A binder for this site on an SCP2 domain-containing protein from Actinomycetes faces a mixed chemical problem. It must cover methionine, leucine and phenylalanine side chains on the target's helices while also accommodating the polar backbone and charged groups of a neighbouring strand and loops. The binder here is an antibody Fv, with residues numbered sequentially along each chain. All structures and outcomes come from computation, and none has been measured.

Target sequence: MTPAVLRDLVNADEALVRRGRLVRGTVRIDVGGERWYLTIEQGRIAEAGTEVPGGAQTRLSLSAGQEEWDAFWEAEPRPGHHDLMALLRRRVLTVEGDTHLFMSHLRYIKDVLEKPRSVATRRIPS

Starting antibody: VH: EVQLVESGAEVKKPGSSVKVSCMASGGKFEWYAFSWVRQAPGQGLEWMGGIFLFLELTNYAQKFQGRVTITADASTSTVYMELSSLRSEDTAVYYCARAPPTKTLRSTAGPIGVWGQGTTVTVSS VL: QSALTQPASLSGSPGQSITISCSGSSSDFSGYADFSWYQQHPGKAPKLIIYDNTKRPSGVSDRLSGSKSGTTASLTISGLQAEDEADYYCSSRTSSDRWVFGGGTKLTVL

Folding the sequences together gives this model.
């Protein structure tokens, strides 16, 4: 899974993009030791990569270890690994920055971060 | 225009319990941390505990563990504080208070931007 | 005894600057702890005046400023006015995730 693959999965889902039409800004996702930057414009991911986007400040960061993201991205994750809220309560996910953005758009953020599960069920060769 | 409206003053006997309510108007009730803070006459502010429904977290100051229970009802936007085994030292004004989301989502407390009017609880025989 | 130590009282003359200290131990507080300050006039509920160490809510005078060094926070009030006469409380979250208030400082403007 890469930031570019995640971008393409999200942007191909027009219902998801519409659900996030009020979401804008750069979100950082820490996947183990790697940082993913997603620049969102009205629900569409305009830029995705591992380098800090020029001129934009990160509004929100979501951080977890590689093993927690691997378990979360399984096609059918186990209880406790299936929901961002469970990861937060277990303190294996850290959400920092504009936490109001996270809470007010929780459904959109969950749907974006669950997109890799669609690739996991097909076991697409990389 | 968020307001916190607390229940009315109470007079209680030692050994009994009190339950104070706090109704929040306006906004996203589950997205904020709520705290109870008390102030005895002539004394300072004392945090009793808090609740954050978004993460289903409740936490209490060590001094009050075992005597305080904080609950919330999202359908009525109401927070409750129940203090048991009352003593004369529990005579105080009890404030409910609302904190905005912290910069890290893992706490039942934060900077308190909105305060209730306070509920006077008097414990006397 | 609070885990946050403040002077019990301070005084100053109109137009002066005054600084209120708030000290926590490294055993109770992270060096990354965030501090807030509250102003309370007699008979009124407390009012948040500083959060996240240095930030002022909308409507709070820029004469009030906050700072932090390690586990010690400071509130500075410049250009003292009669309306600044109040009780002031610092507050922060301990390493065990409990919120505490300092003991309070009564500020008198003479």
């Amino acid at each position: 899974m890469t930031p570019a693959v995640l971008r393409d999965l999200v942007n191909a889902d027009e219902a998801l993009v519409r659900r996030g039409r009020l979401v804008r800004g750069t979100v950082r996702i820490d996947v183990g030791g790697e940082r993913w930057y997603l620049t969102i414009e009205q629900g569409r991911i305009a830029e995705a990569g591992t380098e800090v986007p020029g001129g934009a400040q990160t509004r929100l960061s979501l951080s977890a270890g590689q093993e927690e993201w691997d378990a979360f991205w399984e096609a059918e994750p186990r209880p406790g690994h299936h929901d961002l809220m469970a990861l937060l309560r277990r303190r294996v996910l850290t959400v920092e920055g504009d936490t109001h953005l996270f809470m007010s758009h929780l459904r959109y953020i969950k749907d974006v971060l669950e997109k890799p599960r669609s690739v996991a069920t097909r076991r697409i060769p990389s | 225009e968020v307001q916190l409206v607390e229940s009315g003053a109470e007079v209680k006997k030692p050994g009994s319990s009190v339950k104070v309510s706090c109704m929040a108007s306006g906004g996203k009730f589950e997205w904020y941390a709520f705290s109870w803070v008390r102030q005895a006459p002539g004394q300072g502010l004392e945090w009793m505990g808090g609740i954050f429904l978004f993460l289903e977290l409740t936490n209490y100051a060590q001094k009050f563990q075992g005597r305080v229970t904080i609950t919330a009802d999202a359908s009525t936007s109401t927070v409750y504080m129940e203090l048991s085994s009352l003593r004369s030292e529990d005579t105080a004004v009890y404030y409910c208070a609302r904190a905005p989301p912290t910069k890290t989502l893992r706490s039942t407390a934060g900077p308190i931007g909105v305060w209730g009017q306070g509920t006077t609880v008097t414990v006397s025989s | 005894q609070s885990a946050l130590t403040q002077p019990a009282s301070l005084s100053g003359s109109p137009g002066q600057s005054i600084t209120i200290s708030c000290s926590g131990s490294s055993s109770d507080f992270s060096g990354y702890a965030d501090f807030s300050w509250y102003q309370q006039h007699p008979g009124k509920a407390p009012k948040l005046i500083i959060y996240d160490n240095t930030k002022r809510p909308s409507g709070v005078s820029d004469r009030l400023s906050g700072s932090k060094s390690g586990t010690t926070a400071s509130l500075t009030i410049s250009g003292l006015q009669a309306e600044d006469e109040a009780d002031y409380y610092c507050s922060s979250r301990t390493s065990s995730d409990r919120w505490v208030f300092g003991g309070g400082t009564k500020l008198t403007v003479l």

In the starting model, heavy-chain CDR-H1 and CDR-H2 lie against the helices, while CDR-H3 makes backbone hydrogen bonds to target Val95, Gly97 and Thr99. Each step tests a mutation against the current lead, which is initially this design.

## Step 1: light-chain D97F

Light-chain Asp97, in CDR-L3, only grazes Arg91 in a target loop. The D97F mutation is predicted to be severely damaging and is dropped. The variant has no reliable binding pose, so its contacts cannot be read. Plausibly, a bulky, uncharged ring suits the surroundings of an arginine less well than a carboxylate does.

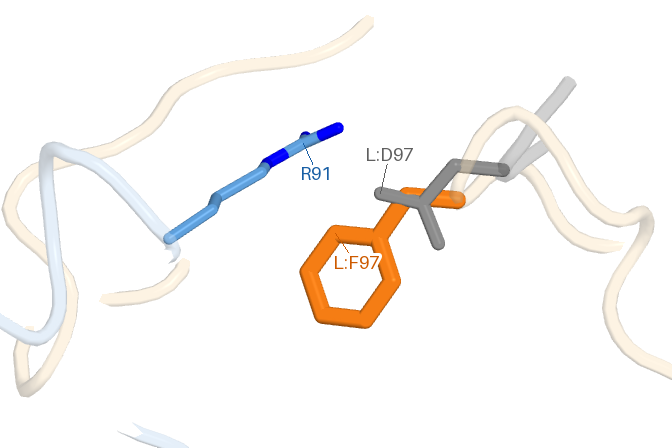
Light-chain D97F is overlaid on the earlier pose near target Arg91, with the old side chain gray, the new one orange and the target blue. Throughout, dashed lines are the polar contacts of just the one model drawn; the description keeps to bonds found in a majority of the models.

## Step 2: heavy-chain F54V

Heavy-chain Phe54, in CDR-H2, rests against target Met85, Phe102, Met103 and Leu106. With F54V, computed binding goes down sharply, and Phe54 stays. The model no longer places the antibody with confidence. Valine is nonpolar but probably too short to span this hydrophobic patch.

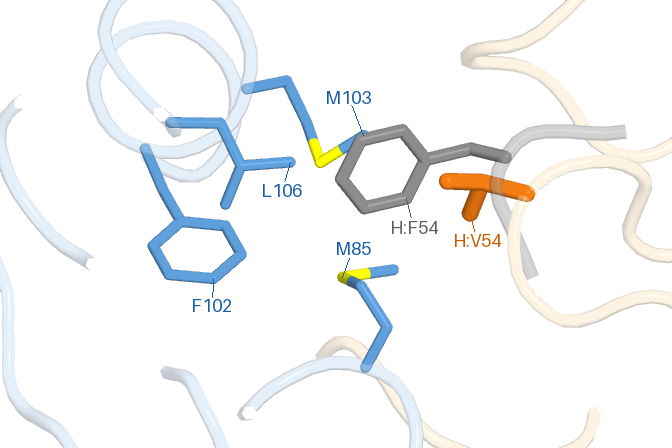
Heavy-chain F54V is shown with target Met85, Phe102, Met103 and Leu106.

## Step 3: heavy-chain F54I

F54I puts isoleucine, one carbon larger than valine, in place of the same ring. This variant is predicted to bind far more weakly and is discarded. No dependable pose emerges, suggesting that hydrophobicity alone is insufficient: a branched chain lacks the reach and flat face of phenylalanine.

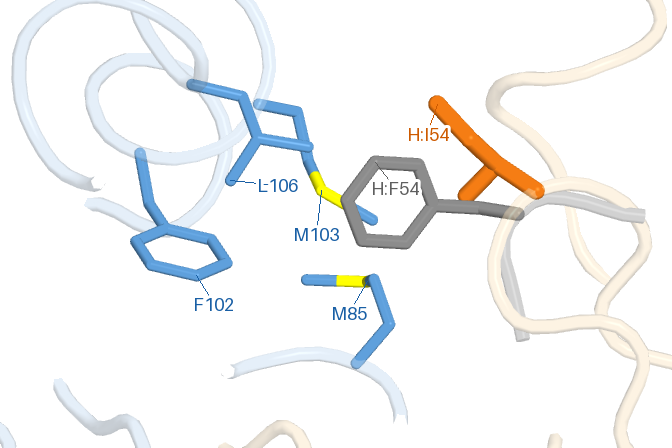
Heavy-chain F54I appears beside target Met85, Phe102, Met103 and Leu106.

## Step 4: heavy-chain F54D

F54D offers a carboxylate to the nonpolar patch that heavy-chain Phe54 covers. The prediction is strongly damaging, leaving the current lead unchanged. The pose is again uncertain. Aspartate would give up the ring's packing and also pay to shed water among side chains that cannot neutralize its charge.

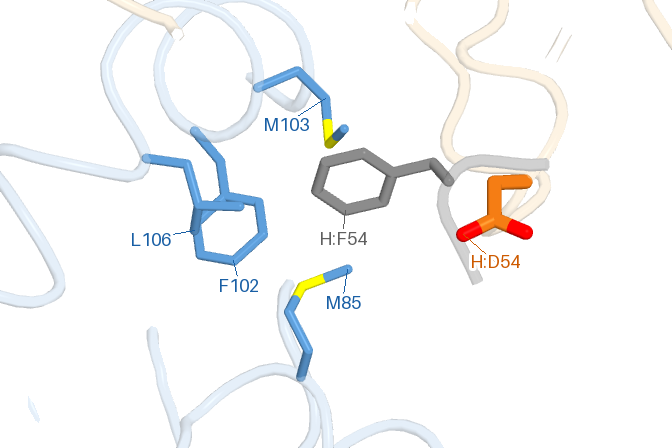
Target Met85, Phe102, Met103 and Leu106 are drawn around heavy-chain F54D.

## Step 5: heavy-chain W31F

Heavy-chain Trp31, in CDR-H1, lies against His100, Met103 and Ser104 on a target helix. W31F is predicted to be advantageous and enters the current lead. Phenylalanine touches the same residues, so the contacts do not explain the gain. The smaller ring may simply sit more comfortably on the helix.

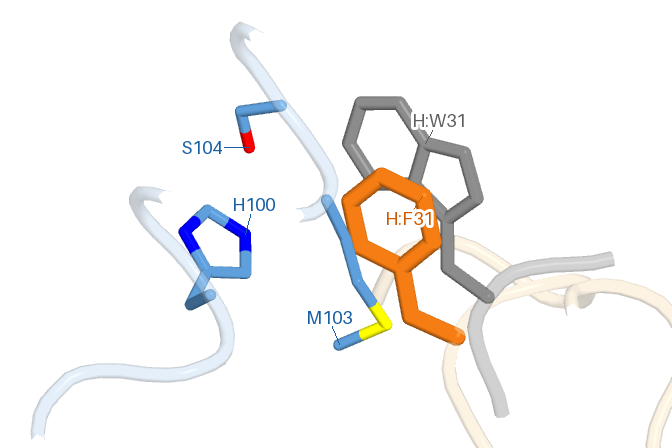
Heavy-chain W31F is shown with target His100, Met103 and Ser104.

## Step 6: heavy-chain T102A

Heavy-chain Thr102, in CDR-H3, is linked to target Thr99 by a backbone hydrogen bond. Computed binding goes up with T102A, which is carried forward alongside W31F. The hydrogen bond survives, so it does not need the threonine hydroxyl. Trimming the side chain to a methyl group may ease a close approach.

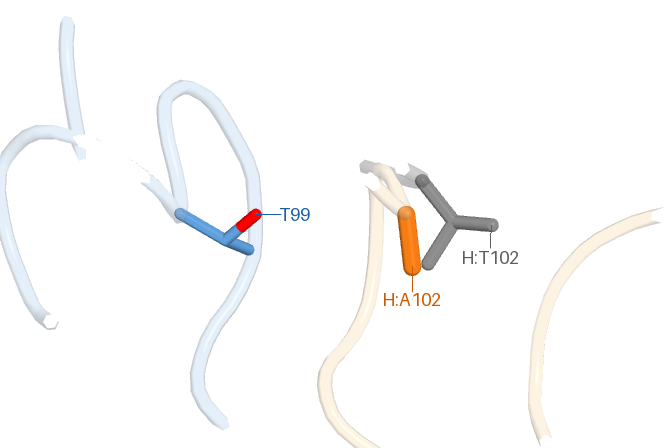
Heavy-chain T102A appears next to target Thr99.

## Step 7: heavy-chain I112L

Heavy-chain Ile112, also in CDR-H3, has no persistent contact with the target. I112L, which moves the side chain's branch point outward, is predicted to be tolerated without clear benefit, and isoleucine is retained. Leucine also stays out of contact, consistent with a neutral exchange of isomers.

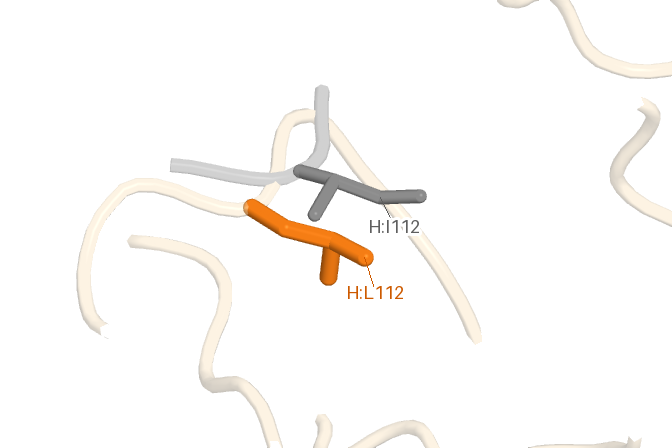
Heavy-chain I112L is shown, with no target residue near enough to draw.

## Step 8: heavy-chain F54I

F54I now replaces the ring facing target Met85, Phe102, Met103 and Leu106 in a design carrying W31F and T102A. Computed binding falls steeply, and the mutation is rejected. As before, there is no trustworthy pose. The gains elsewhere apparently cannot compensate for losing this ring.

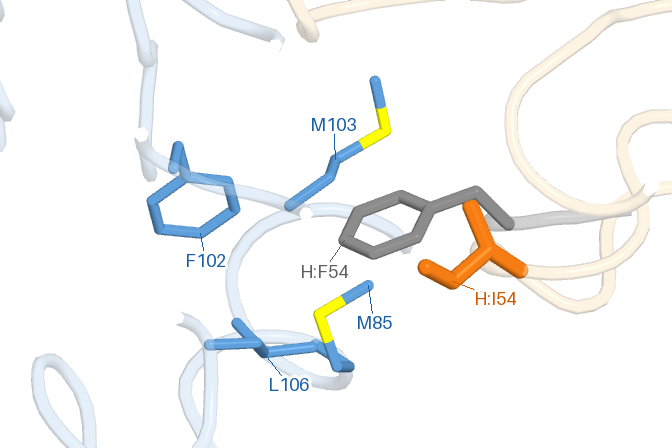
Heavy-chain F54I is drawn with target Met85, Phe102, Met103 and Leu106.

## Step 9: heavy-chain Y32F

In the current lead, heavy-chain Tyr32 of CDR-H1 leans against target His100. Y32F removes its hydroxyl. Predicted binding is essentially unchanged, so tyrosine stays. Phenylalanine does not keep steady contact with His100, and heavy-chain Leu105 loses a contact it had been making with target Leu88. Both contacts may therefore contribute little.

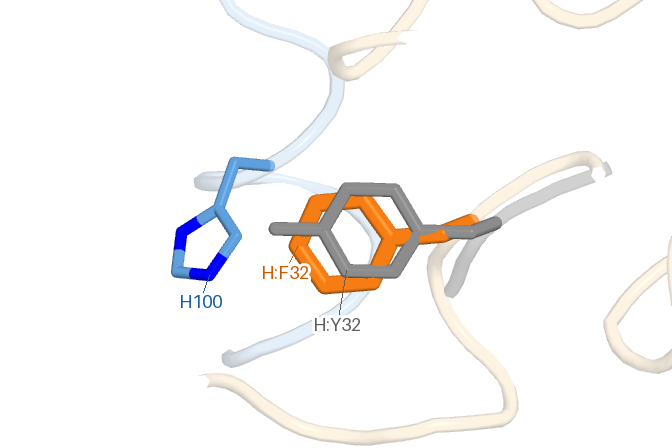
Heavy-chain Y32F is shown beside target His100.

## Step 10: heavy-chain P100L

Heavy-chain Pro100, early in CDR-H3, makes no lasting contact with the target. The P100L variant is predicted to bind more tightly and becomes the current lead. Leucine makes no lasting contact either, so any explanation is indirect. Removing proline's backbone constraint, or adding packing within the antibody, could help position the loop.

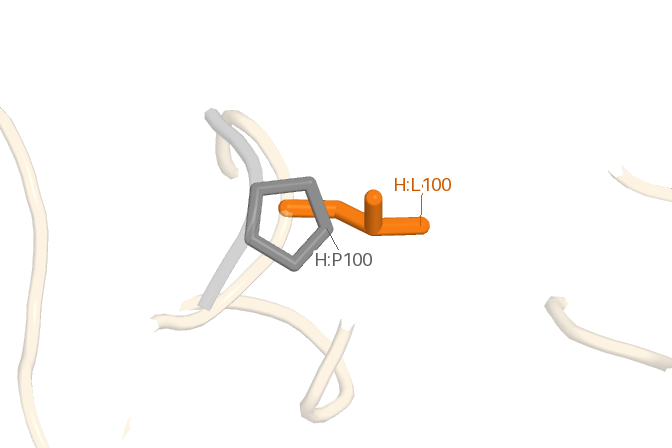
Heavy-chain P100L is shown, with the target too distant to be drawn.

## Step 11: light-chain D97M

By this stage, light-chain Asp97 forms a salt bridge with target Arg91. D97M introduces a flexible, uncharged side chain. It is predicted to be damaging and is not kept. Methionine has no stable contact with the target. Together with D97F, this suggests that the negative charge matters, with the bulkier ring perhaps adding a further penalty.

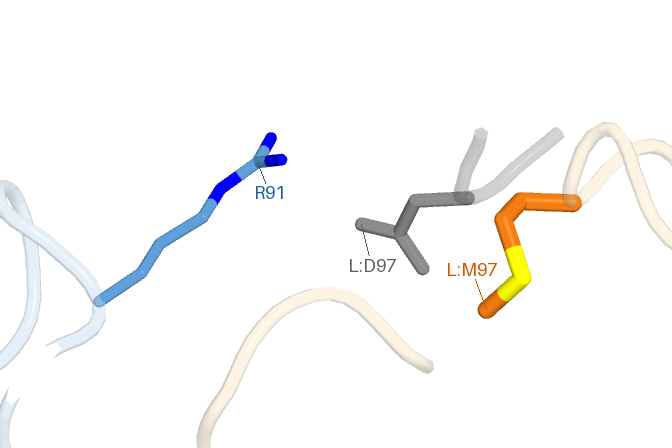
Heavy-chain residues aside, this view shows light-chain D97M with target Arg91.

## Step 12: heavy-chain I112L

Heavy-chain Ile112 still sits clear of the target, and I112L is now tested with P100L present. Computed binding goes up, and the mutation joins the current lead. Leucine gains no steady target contact to account for this. Since only P100L distinguishes this background from that of step 7, the two positions may jointly influence the shape of CDR-H3, although variability in the prediction could also contribute.

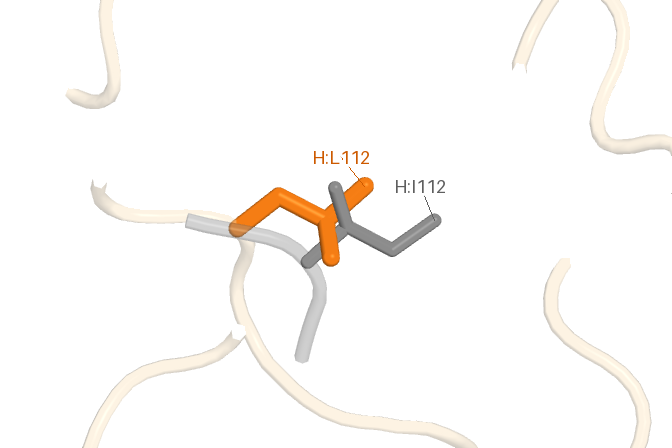
Heavy-chain I112L appears with no target residue within drawing distance.

## Step 13: light-chain G31D

Light-chain Gly31, in CDR-L1, does not consistently touch the target. G31D adds a negative charge and is predicted to be neutral, so it is left out. The aspartate finds no regular partner on the target and presumably remains in water.

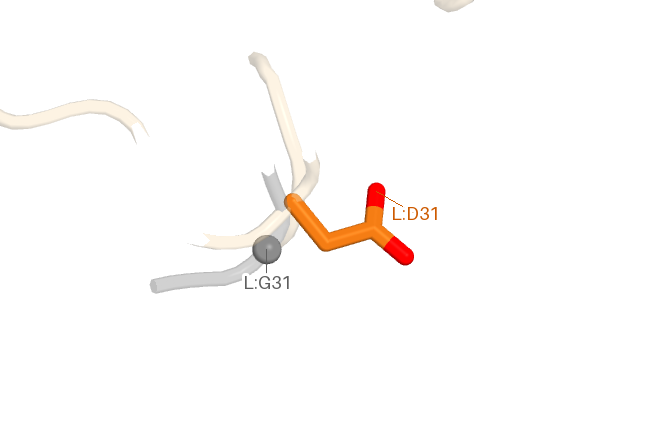
Light-chain G31D is shown, with no target residue close by.

## Step 14: heavy-chain F31N

Heavy-chain Phe31 packs against target His100, Met103 and Ser104, and now also makes a backbone hydrogen bond to His100. With F31N, the antibody is predicted to bind more weakly, and phenylalanine is retained. Asparagine preserves the hydrogen bond and the Met103 contact but loses the packing against His100 and Ser104. This position seems to need a ring to cover the helix, with phenylalanine fitting better than tryptophan.

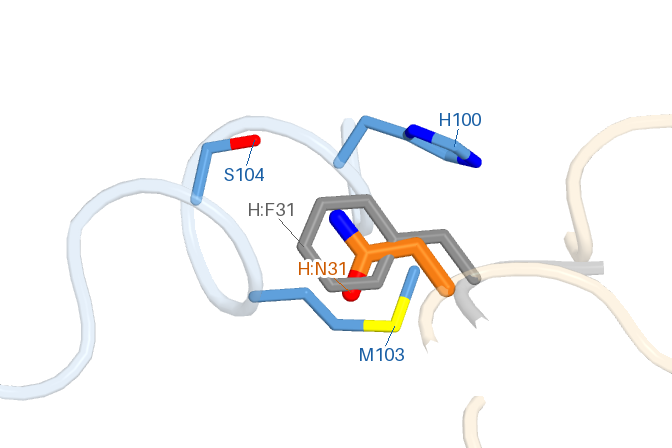
Heavy-chain F31N is drawn against target His100, Met103 and Ser104.

## Step 15: heavy-chain G110L

Heavy-chain Gly110, in CDR-H3, has no regular contact with the target. G110L is predicted to be tolerated but brings no clear gain, and glycine remains. The leucine does not engage the target either, so its added nonpolar surface probably goes unused at the interface.

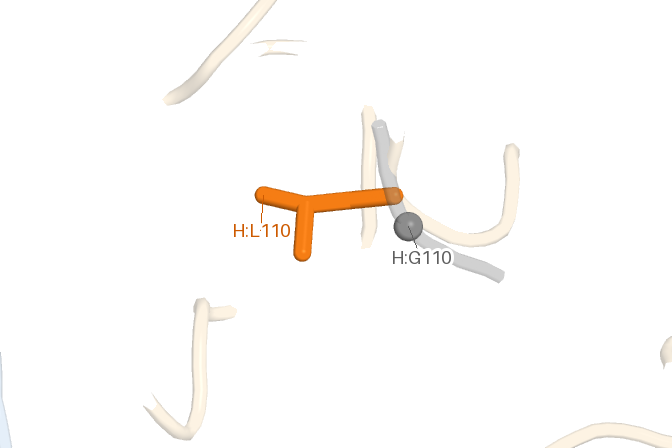
Heavy-chain G110L is shown, with no target residue near enough to include.

## Step 16: heavy-chain A102N

Heavy-chain Ala102 holds the backbone hydrogen bond to target Thr99. A102N supplies a larger, polar side chain. Computed binding goes down, and alanine stays. The hydrogen bond persists and the amide gains no new partner on the target, so the cost may come from crowding or from partly burying a polar group.

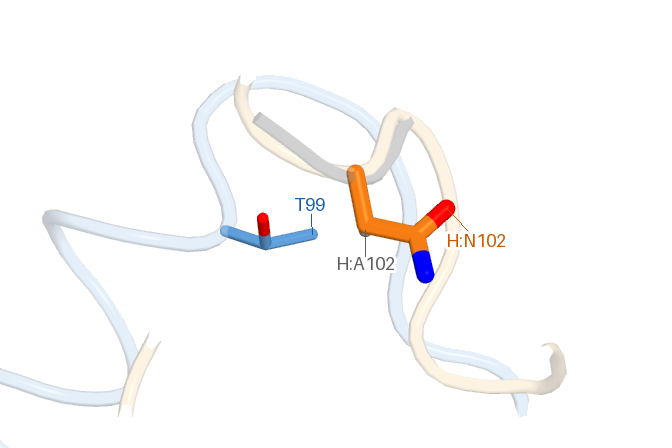
Heavy-chain A102N appears beside target Thr99.

## Step 17: heavy-chain A102Y

A102Y places an aromatic ring at the same heavy-chain position, where alanine bonds to target Thr99 through the backbone. The mutation is predicted to be highly damaging and is discarded. That bond is still present, so the contacts alone do not account for the loss. Alanine outperforms threonine, asparagine and especially tyrosine, which points to limited room.

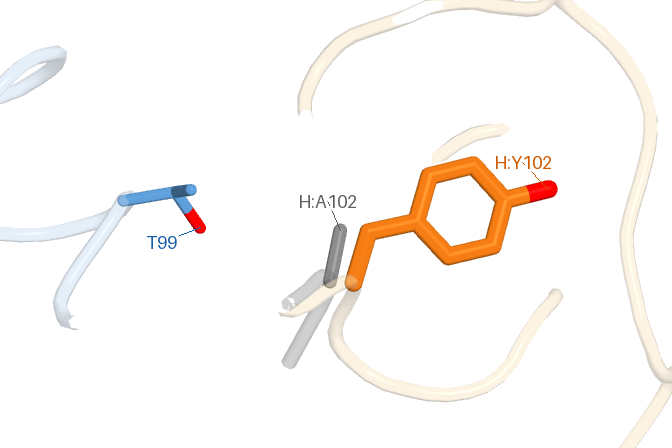
Heavy-chain A102Y is shown with target Thr99.

## The resulting design

The best design carries heavy-chain W31F, P100L, T102A and I112L, with the light chain unchanged. It is predicted to bind far more tightly than the starting antibody, and its interface is modelled with confidence.

Final sequence: VH: EVQLVESGAEVKKPGSSVKVSCMASGGKFEFYAFSWVRQAPGQGLEWMGGIFLFLELTNYAQKFQGRVTITADASTSTVYMELSSLRSEDTAVYYCARALPAKTLRSTAGPLGVWGQGTTVTVSS VL: QSALTQPASLSGSPGQSITISCSGSSSDFSGYADFSWYQQHPGKAPKLIIYDNTKRPSGVSDRLSGSKSGTTASLTISGLQAEDEADYYCSSRTSSDRWVFGGGTKLTVL

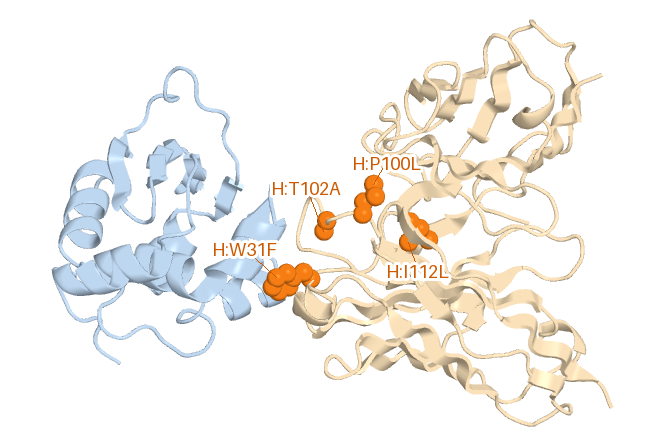
The whole final complex is shown with the target pale blue, the antibody pale orange and the mutated side chains as orange spheres.

## What this target favors

On the helices, the predictions favor phenylalanine at heavy-chain 54, covering target Met85, Phe102, Met103 and Leu106, and at heavy-chain 31, covering His100, Met103 and Ser104. Heavy-chain Phe52 and Leu55 extend this nonpolar surface to meet target Met103 and Leu88, though neither was varied.

CDR-H3 supplies backbone hydrogen bonds from heavy-chain Ala102, Lys103 and Leu105 to target Thr99, Gly97 and Val95, respectively, and Leu105 also packs against the helices. The predictions favor a very small side chain at heavy-chain 102, and leucines at 100 and 112, which probably act indirectly. Opposite target Arg91 they favor aspartate at light-chain 97. Heavy-chain Arg106 makes a backbone hydrogen bond to that same arginine but brings a like charge close, an arrangement left untested.

The predictions argue against small branched or charged residues at heavy-chain 54, asparagine at heavy-chain 31, bulk at heavy-chain 102 and nonpolar replacements for light-chain Asp97.